# Substitutions in a minibinder against a DUF302 domain-containing protein

The starting design is an 83-residue minibinder modelled against a DUF302 domain-containing protein from Actinomycetes.

Target sequence: MNLRTRHLQVFGVIDHAAAARTAGLTMLFETVIVFGNPAVGTALMLADPRIGYDLPMRMLVRALPTGGSEIVYRDPMTLASEYDLADVVPVLEKLSSLLLDIADGIR

Starting binder sequence: RRRRRLRIEVEVDGGTPYFRLRIDIPELPKKLNEIIAAAVEYSNAPDSERERYKKKLFRLIKKVIDDDEDAEALLAFLLAIFQ

Folding the sequences together gives this model.
């Protein structure tokens, strides 16, 4: 695998509102995008194979009753507290720190 | 104080921290597929093409977020998680 080349895969899209409609039910827009870089995911699973239960990472997008929208993304550092990731922890720290900097800049 | 249309918060939800973006614009769900596709294109683009795809993604974001600072923040957030 060539780790220099970015390689993002979308593994799935879970459209909860569409699934609700197939059951005859109605709900607001709510969709989970399941995605990841297999090179990064493989590095994590080589460090601790049990992490495969929590991979790939997911993003939630949903409509709000108030008329806005919400994107939710799990702090990647939560994975470092639950698994023994050794030399791969800095990858997660870098992403978490970048997201925190972005969040602080919006304040 | 200017009212922001985009907020990014770190929230502890059931003991697990999450980044939560609150966007006071109802069009985001309708534009999501285009925005995500553009983010994926950016992530997979050759180095020589990345600025073109970044500009495309920003233009799609600007269709739902007028404020340049808010649009740049959403862009930065998506680029970070889709890198």
């Amino acid at each position: 695998m060539n780790l220099r080349t970015r390689h993002l895969q979308v593994f799935g899209v879970i459209d909860h509102a569409a699934a609700a409609r197939t059951a005859g039910l109605t709900m607001l827009f709510e969709t989970v995008i399941v995605f990841g870089n297999p090179a990064v995911g493989t590095a994590l699973m080589l460090a601790d194979p049990r992490i495969g239960y929590d991979l790939p990472m997911r993003m939630l997008v949903r409509a709000l009753p108030t008329g806005g929208s919400e994107i939710v993304y799990r702090d990647p550092m939560t994975l470092a507290s639950e698994y023994d990731l050794a030399d791969v922890v800095p990858v997660l720290e870098k992403l978490s720190s970048l997201l925190l900097d972005i969040a602080d800049g919006i304040r | 104080r200017r009212r922001r249309r985009l907020r990014i918060e770190v929230e502890v939800d059931g003991g697990t921290p999450y980044f939560r973006l609150r966007i006071d614009i109802p069009e985001l769900p309708k534009k999501l597929n285009e925005i995500i596709a553009a983010a994926v294109e950016y992530s997979n683009a050759p180095d020589s093409e990345r600025e073109r795809y970044k500009k495309k993604l920003f233009r799609l974001i600007k269709k739902v977020i007028d404020d340049d600072e808010d649009a740049e923040a959403l862009l930065a957030f998506l680029l970070a998680i889709f890198q």

The binder's second strand, from Pro17 to Ile23, pairs with target residues Ser69 to Asp75 through backbone hydrogen bonds. Its first and third helices cover a largely nonpolar target surface that includes Leu8, Phe29, Met59, Leu99 and Ile102.

All structures and binding effects described here are computed, not measured. Each variant is built on, and compared with, the current lead, the best design up to that point. Substituted positions always belong to the binder.

## 1. Leu21Glu/Leu32Ile

Leu21, in the second strand, forms a backbone hydrogen bond with target Ile71, while Leu32, in the first helix, contacts target Phe29 and Val61. Computed binding falls sharply, and no reliable complex emerges. Placing a carboxylate in nonpolar surroundings is the likelier cause, although the substitutions are not separated.

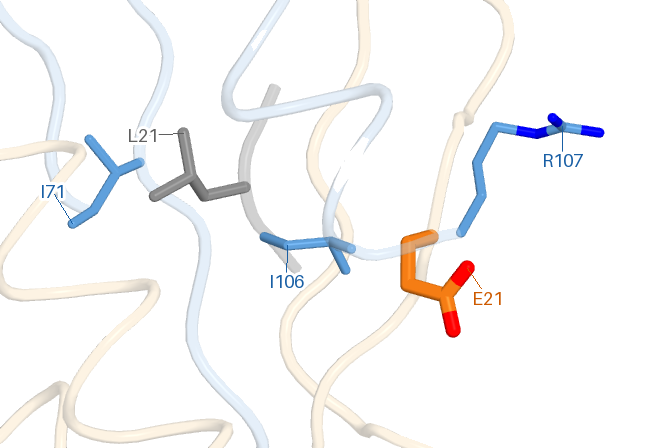
Leu21Glu near target Ile71, Ile106 and Arg107, with the old side chain gray, the new one orange and target residues blue. Dashes in these pictures mark polar contacts in a single prediction; the text goes by what most predictions agree on, which may be fewer bonds.

## 2. Pro29Gln

Pro29, in the first helix, rests against target Phe29, Ala63 and Ser69. The calculation favors the substitution, and this variant becomes the current lead. In a shifted pose, Gln29 contacts target Ala63 and Gly67 and hydrogen-bonds to the backbone of Leu64 and Gly68. Its amide probably satisfies exposed backbone groups that proline cannot.

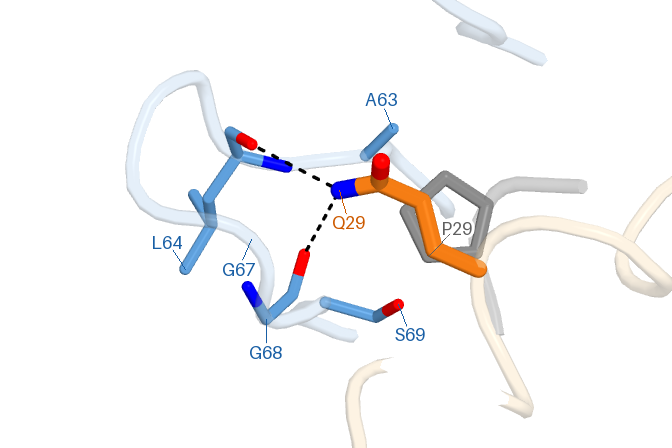
Pro29Gln with target Ala63, Leu64, Gly67, Gly68 and Ser69.

## 3. Tyr18Leu/Gln83Val

Tyr18, in the second strand, lies against target Val72 and Arg74. The terminal Gln83 hydrogen-bonds with target Arg6 and His7 and touches Leu8. The predicted loss is large. Leu18 keeps both neighbors, but Val83 only grazes the target, so lost terminal hydrogen bonds may contribute.

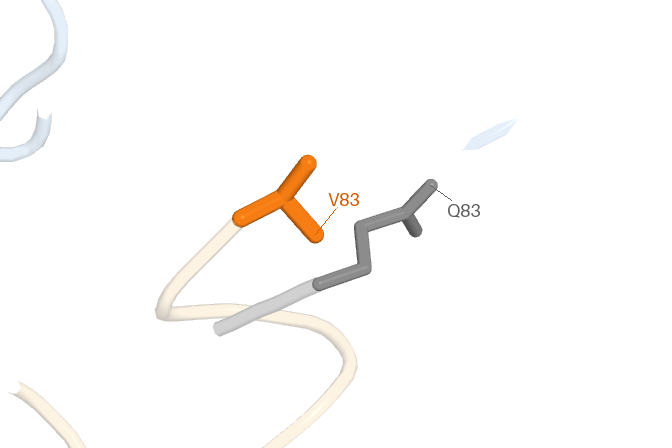
Close-up of Gln83Val on the binder.

## 4. Gln29Asn/Gln83Ala

These substitutions shorten Gln29, which bonds to the backbone of target Leu64 and Gly68, and Gln83, which bonds to target Arg6 and His7. The variant is far inferior by the score. The pose shifts, Asn29 touches only target Phe29, and Ala83 has no stable partner. Asparagine may lack glutamine's reach, but either loss could be responsible.

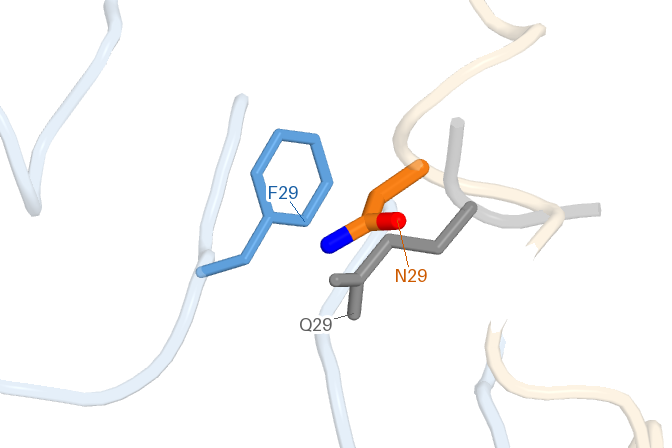
Gln29Asn beside target Phe29.

## 5. Ile36Tyr/Phe77Trp

Ile36, in the first helix, touches target Val61. Phe77, in the third, sits among target Met59, Ile71, Tyr73, Ile102, Ala103 and Ile106. The pair is predicted to be severely damaging and yields no dependable pose. One or both larger rings probably crowd the interface.

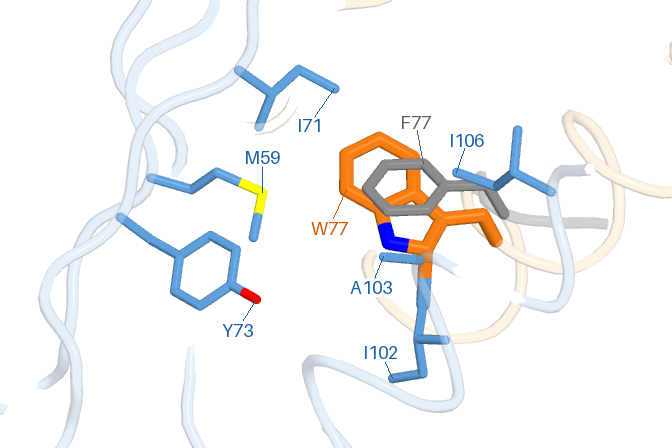
Phe77Trp among target Met59, Ile71, Tyr73, Ile102, Ala103 and Ile106.

## 6. Ile36Trp/Ser43Phe

Both positions lie in the first helix, where Ile36 meets target Val61 and the Ser43 backbone bonds to target Arg6. Computed binding goes down steeply. Trp36 reaches target Ile33 and Met59, and Phe43 meets Leu8, but the pose moves and the binder's second strand loses several contacts. The added bulk may displace the binder.

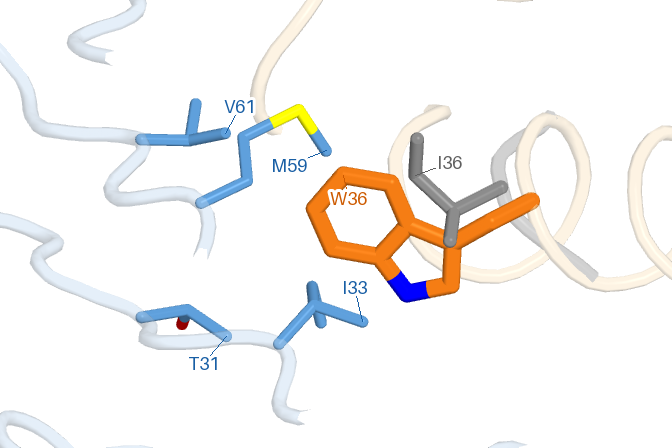
Ile36Trp near target Thr31, Ile33, Met59 and Val61.

## 7. Leu74Met

Leu74, in the third helix, makes only glancing contact with target Ile106. The calculation strongly disfavors methionine here. Met74 is equally peripheral, and although binder Phe82 loses target Met59, other contacts appear. The contacts do not explain the size of the effect.

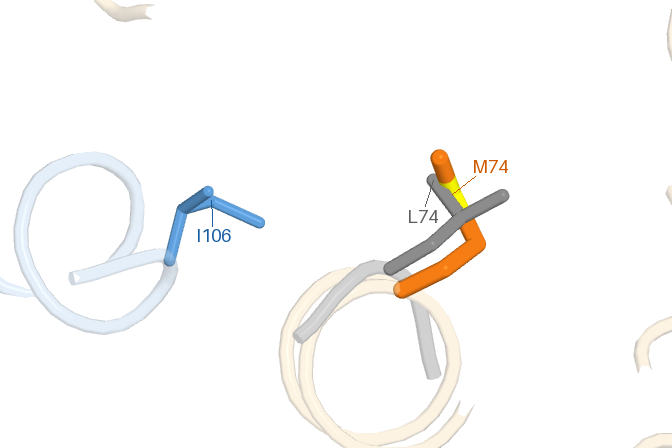
Leu74Met beside target Ile106.

## 8. Leu21Glu/Ile81Phe

Leu21 pairs with target Ile71, its side chain touching both that residue and Ile106. Ile81, in the third helix, contacts target Met59 and Ile102. A large predicted loss follows, with no credible binding pose. Glu21 is shared with variant 1, which suggests a problem with its charge and leaves the effect of Phe81 unresolved.

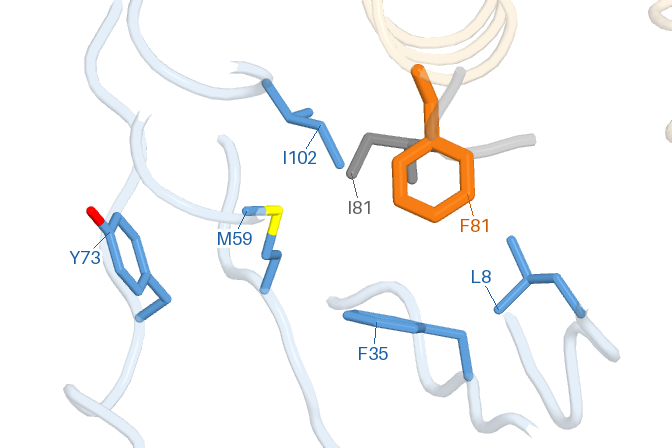
Ile81Phe among target Leu8, Phe35, Met59, Tyr73 and Ile102.

## 9. Leu21Asp/Ile81Arg

Charged residues replace Leu21, which adjoins target Ile71 and Ile106, and Ile81, which adjoins target Met59 and Ile102. By the score, the result is greatly inferior, and the binder cannot be placed with confidence. Both charges would probably have to shed water against hydrophobic side chains.

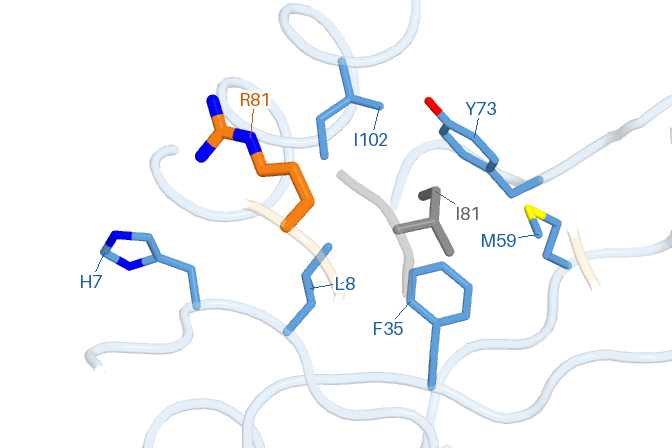
Ile81Arg near target His7, Leu8, Phe35, Met59, Tyr73 and Ile102.

## 10. Pro17Asn/Gln83Val

Pro17, in the second strand, pairs with target Asp75 and touches Thr78, while Gln83 bonds to target Arg6 and His7. Computed binding goes down. In a shifted pose, Asn17 adds a hydrogen bond to target Asp75 but leaves Thr78, and Val83 loses the terminal bonds. The decline is smaller than in variant 3, which also carries Val83, so the accompanying substitution appears to matter.

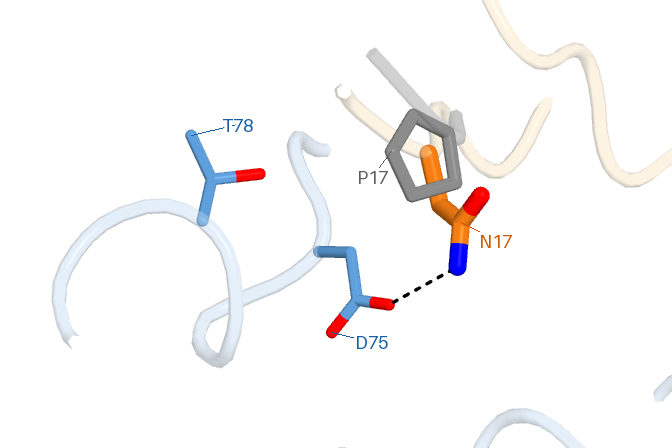
Pro17Asn with target Asp75 and Thr78.

## 11. Phe82Trp

Phe82, at the end of the third helix, nestles against target Val10, Ile33 and Met59. This single substitution brings a large predicted loss. Trp82 keeps target Met59 and gains Phe35 but leaves Val10 and Ile33, while binder Phe77 loses its own Met59 contact. The indole seems too large for the space that phenylalanine occupies.

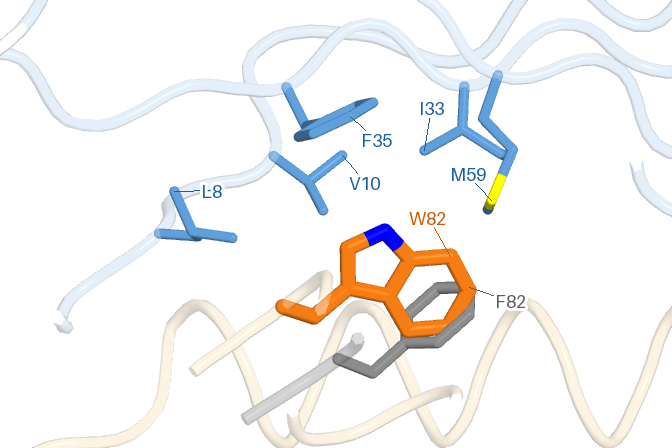
Phe82Trp among target Leu8, Val10, Ile33, Phe35 and Met59.

## 12. Leu6Trp/Ala73Ile

Leu6, in a loop, and Ala73, in the third helix, both touch target Ile106. The pair is disfavored by the calculation. Both larger residues still contact target Ile106, while binder Phe77 and Gln83 lose some packing. Extra bulk here apparently finds no new partner and may disturb the helix.

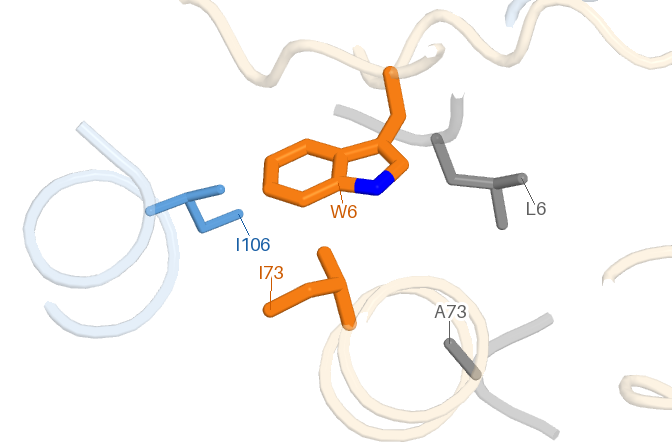
Leu6Trp and Ala73Ile around target Ile106.

## 13. Arg22Leu/Phe82Tyr

Arg22, in the second strand, forms a salt bridge with target Glu70, and Phe82 contacts target Val10, Ile33 and Met59. Computed binding drops heavily, with no trustworthy complex. Leucine cannot form the salt bridge, and tyrosine brings a hydroxyl into a nonpolar site. Either could account for the result.

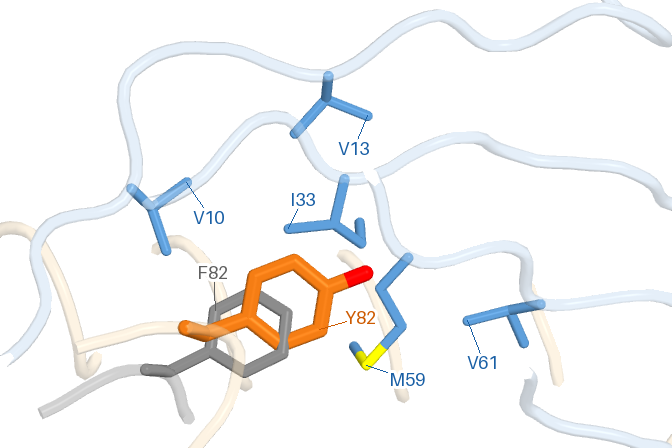
Phe82Tyr near target Val10, Val13, Ile33, Met59 and Val61.

## 14. Phe19Tyr/Phe82Trp

Phe19, in the second strand, pairs with target Tyr73 and also touches Asp75 and Leu100. Phe82 lies against target Val10, Ile33 and Met59. The combination is predicted to be highly damaging. Tyr19 adds a hydrogen bond to the backbone of target Ser96, but the pose shifts and Trp82 contacts only target Phe35. Because Trp82 alone gives a large predicted loss, Tyr19 cannot be judged.

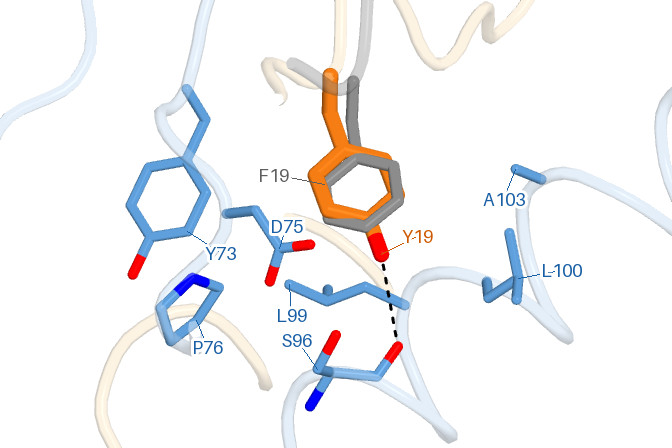
Phe19Tyr near target Tyr73, Asp75, Ser96, Leu99 and Leu100.

## 15. Leu28Thr/Asn33Val

In the first helix, Leu28 has no persistent target contact, and Asn33 touches target Phe29. Computed binding goes up, making this variant the current lead, with Gln29 retained. The pose adjusts, Thr28 hydrogen-bonds to target Ser69, and Val33 contacts target Phe29 and Val61. Each plausibly matches its surroundings better, one polar and one nonpolar, though their contributions are not isolated.

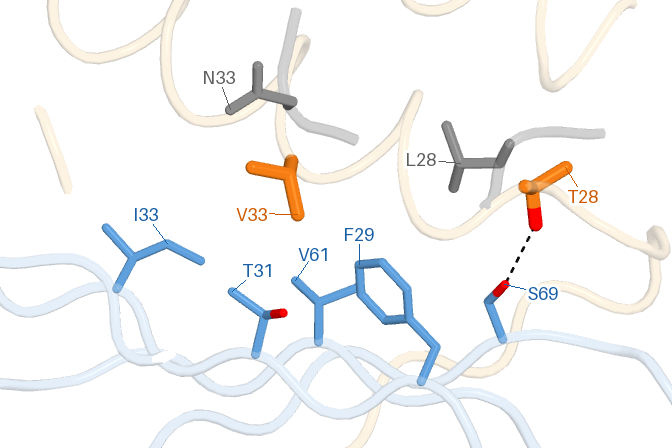
Leu28Thr and Asn33Val near target Phe29, Thr31, Ile33, Val61 and Ser69.

## 16. Ile25Phe/Ile81Val

Ile25, in a loop, skims target Gly67, Gly68 and Ser69. In the current lead, Ile81 contacts target Phe35, Met59, Tyr73 and Leu99. The pair is predicted to be advantageous, and both substitutions are carried forward. Each new residue keeps its predecessor's neighbors, while binder Arg22, Gln29 and Ile36 gain contacts and others are lost. A subtle repacking is possible, but the contacts give no clear explanation.

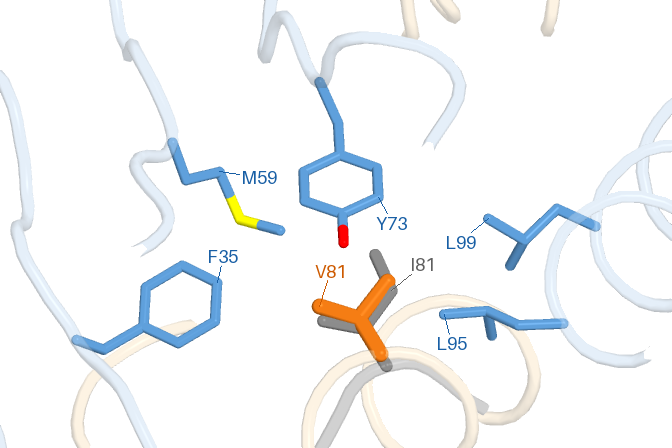
Ile81Val among target Phe35, Met59, Tyr73, Leu95 and Leu99.

## 17. Ser43Phe/Asp47Ser

Ser43 now only brushes target Arg6 and Leu8, and Asp47, in the second helix, forms a salt bridge with that arginine. Computed binding is essentially unchanged, and the current lead stands. Phe43 settles against both target residues, perhaps offsetting the lost salt bridge. This tolerance points toward Trp36 as the problem in variant 6, although the backgrounds differ.

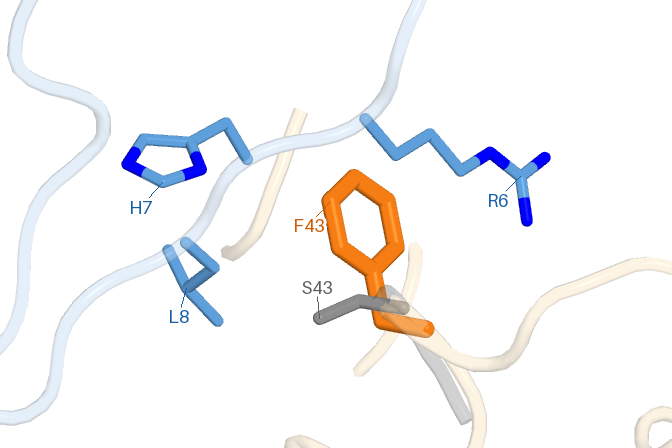
Ser43Phe beside target Arg6, His7 and Leu8.

## 18. Leu21Tyr/Phe25Tyr

Leu21 pairs with and rests against target Ile71, while Phe25 lightly touches target Gly67 to Ser69. The variant scores as far inferior. Tyr21 keeps the backbone bond but trades side-chain contact with target Ile71 for Ile106, and Tyr25 remains peripheral. Together with the acidic variants, this suggests that position 21 suits a compact, nonpolar residue, though it is never changed alone.

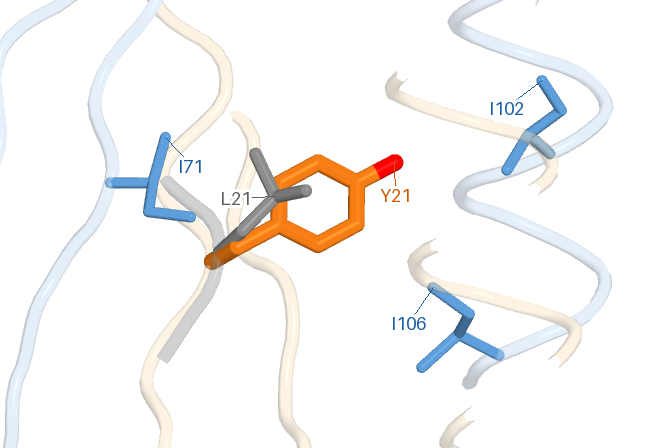
Leu21Tyr near target Ile71, Ile102 and Ile106.

## The final design and what the predictions favor

Variant 16 is the best design overall, carrying Ile25Phe/Leu28Thr/Pro29Gln/Asn33Val/Ile81Val. Its computed binding is far above that of the starting design, and its interface is predicted with confidence.

Final binder sequence: RRRRRLRIEVEVDGGTPYFRLRIDFPETQKKLVEIIAAAVEYSNAPDSERERYKKKLFRLIKKVIDDDEDAEALLAFLLAVFQ

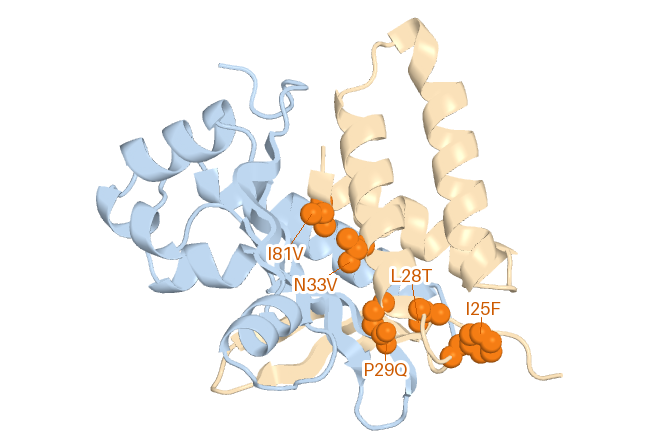
The final complex, with the target pale blue, the binder pale orange and side chains that differ from the start shown as orange spheres.

The predictions favor a binder strand paired along target Ser69 to Asp75, with hydrophobic Phe19 and Leu21 side chains and with Arg20 and Arg22 facing target Glu70. Beside the target's turn from Leu64 to Ser69, they favor hydrogen-bonding side chains: glutamine at binder position 29, the only gain isolated to one substitution, and possibly threonine at 28.

The target's nonpolar face appears to want closely fitted hydrophobic groups. Binder Leu32, Val33 and Ile36 cover target Phe29, Val61 and Ile71, while binder Phe77, Val81 and Phe82 cover target Phe35, Met59, Tyr73 and Leu99.

The calculations argue most directly against tryptophan at binder position 82 and methionine at 74. With less certainty, because the substitutions come in pairs, they also disfavor charge at 21 or 81, larger rings at 21, 36 or 77, added bulk around target Ile106, and shortening Gln29 or Gln83.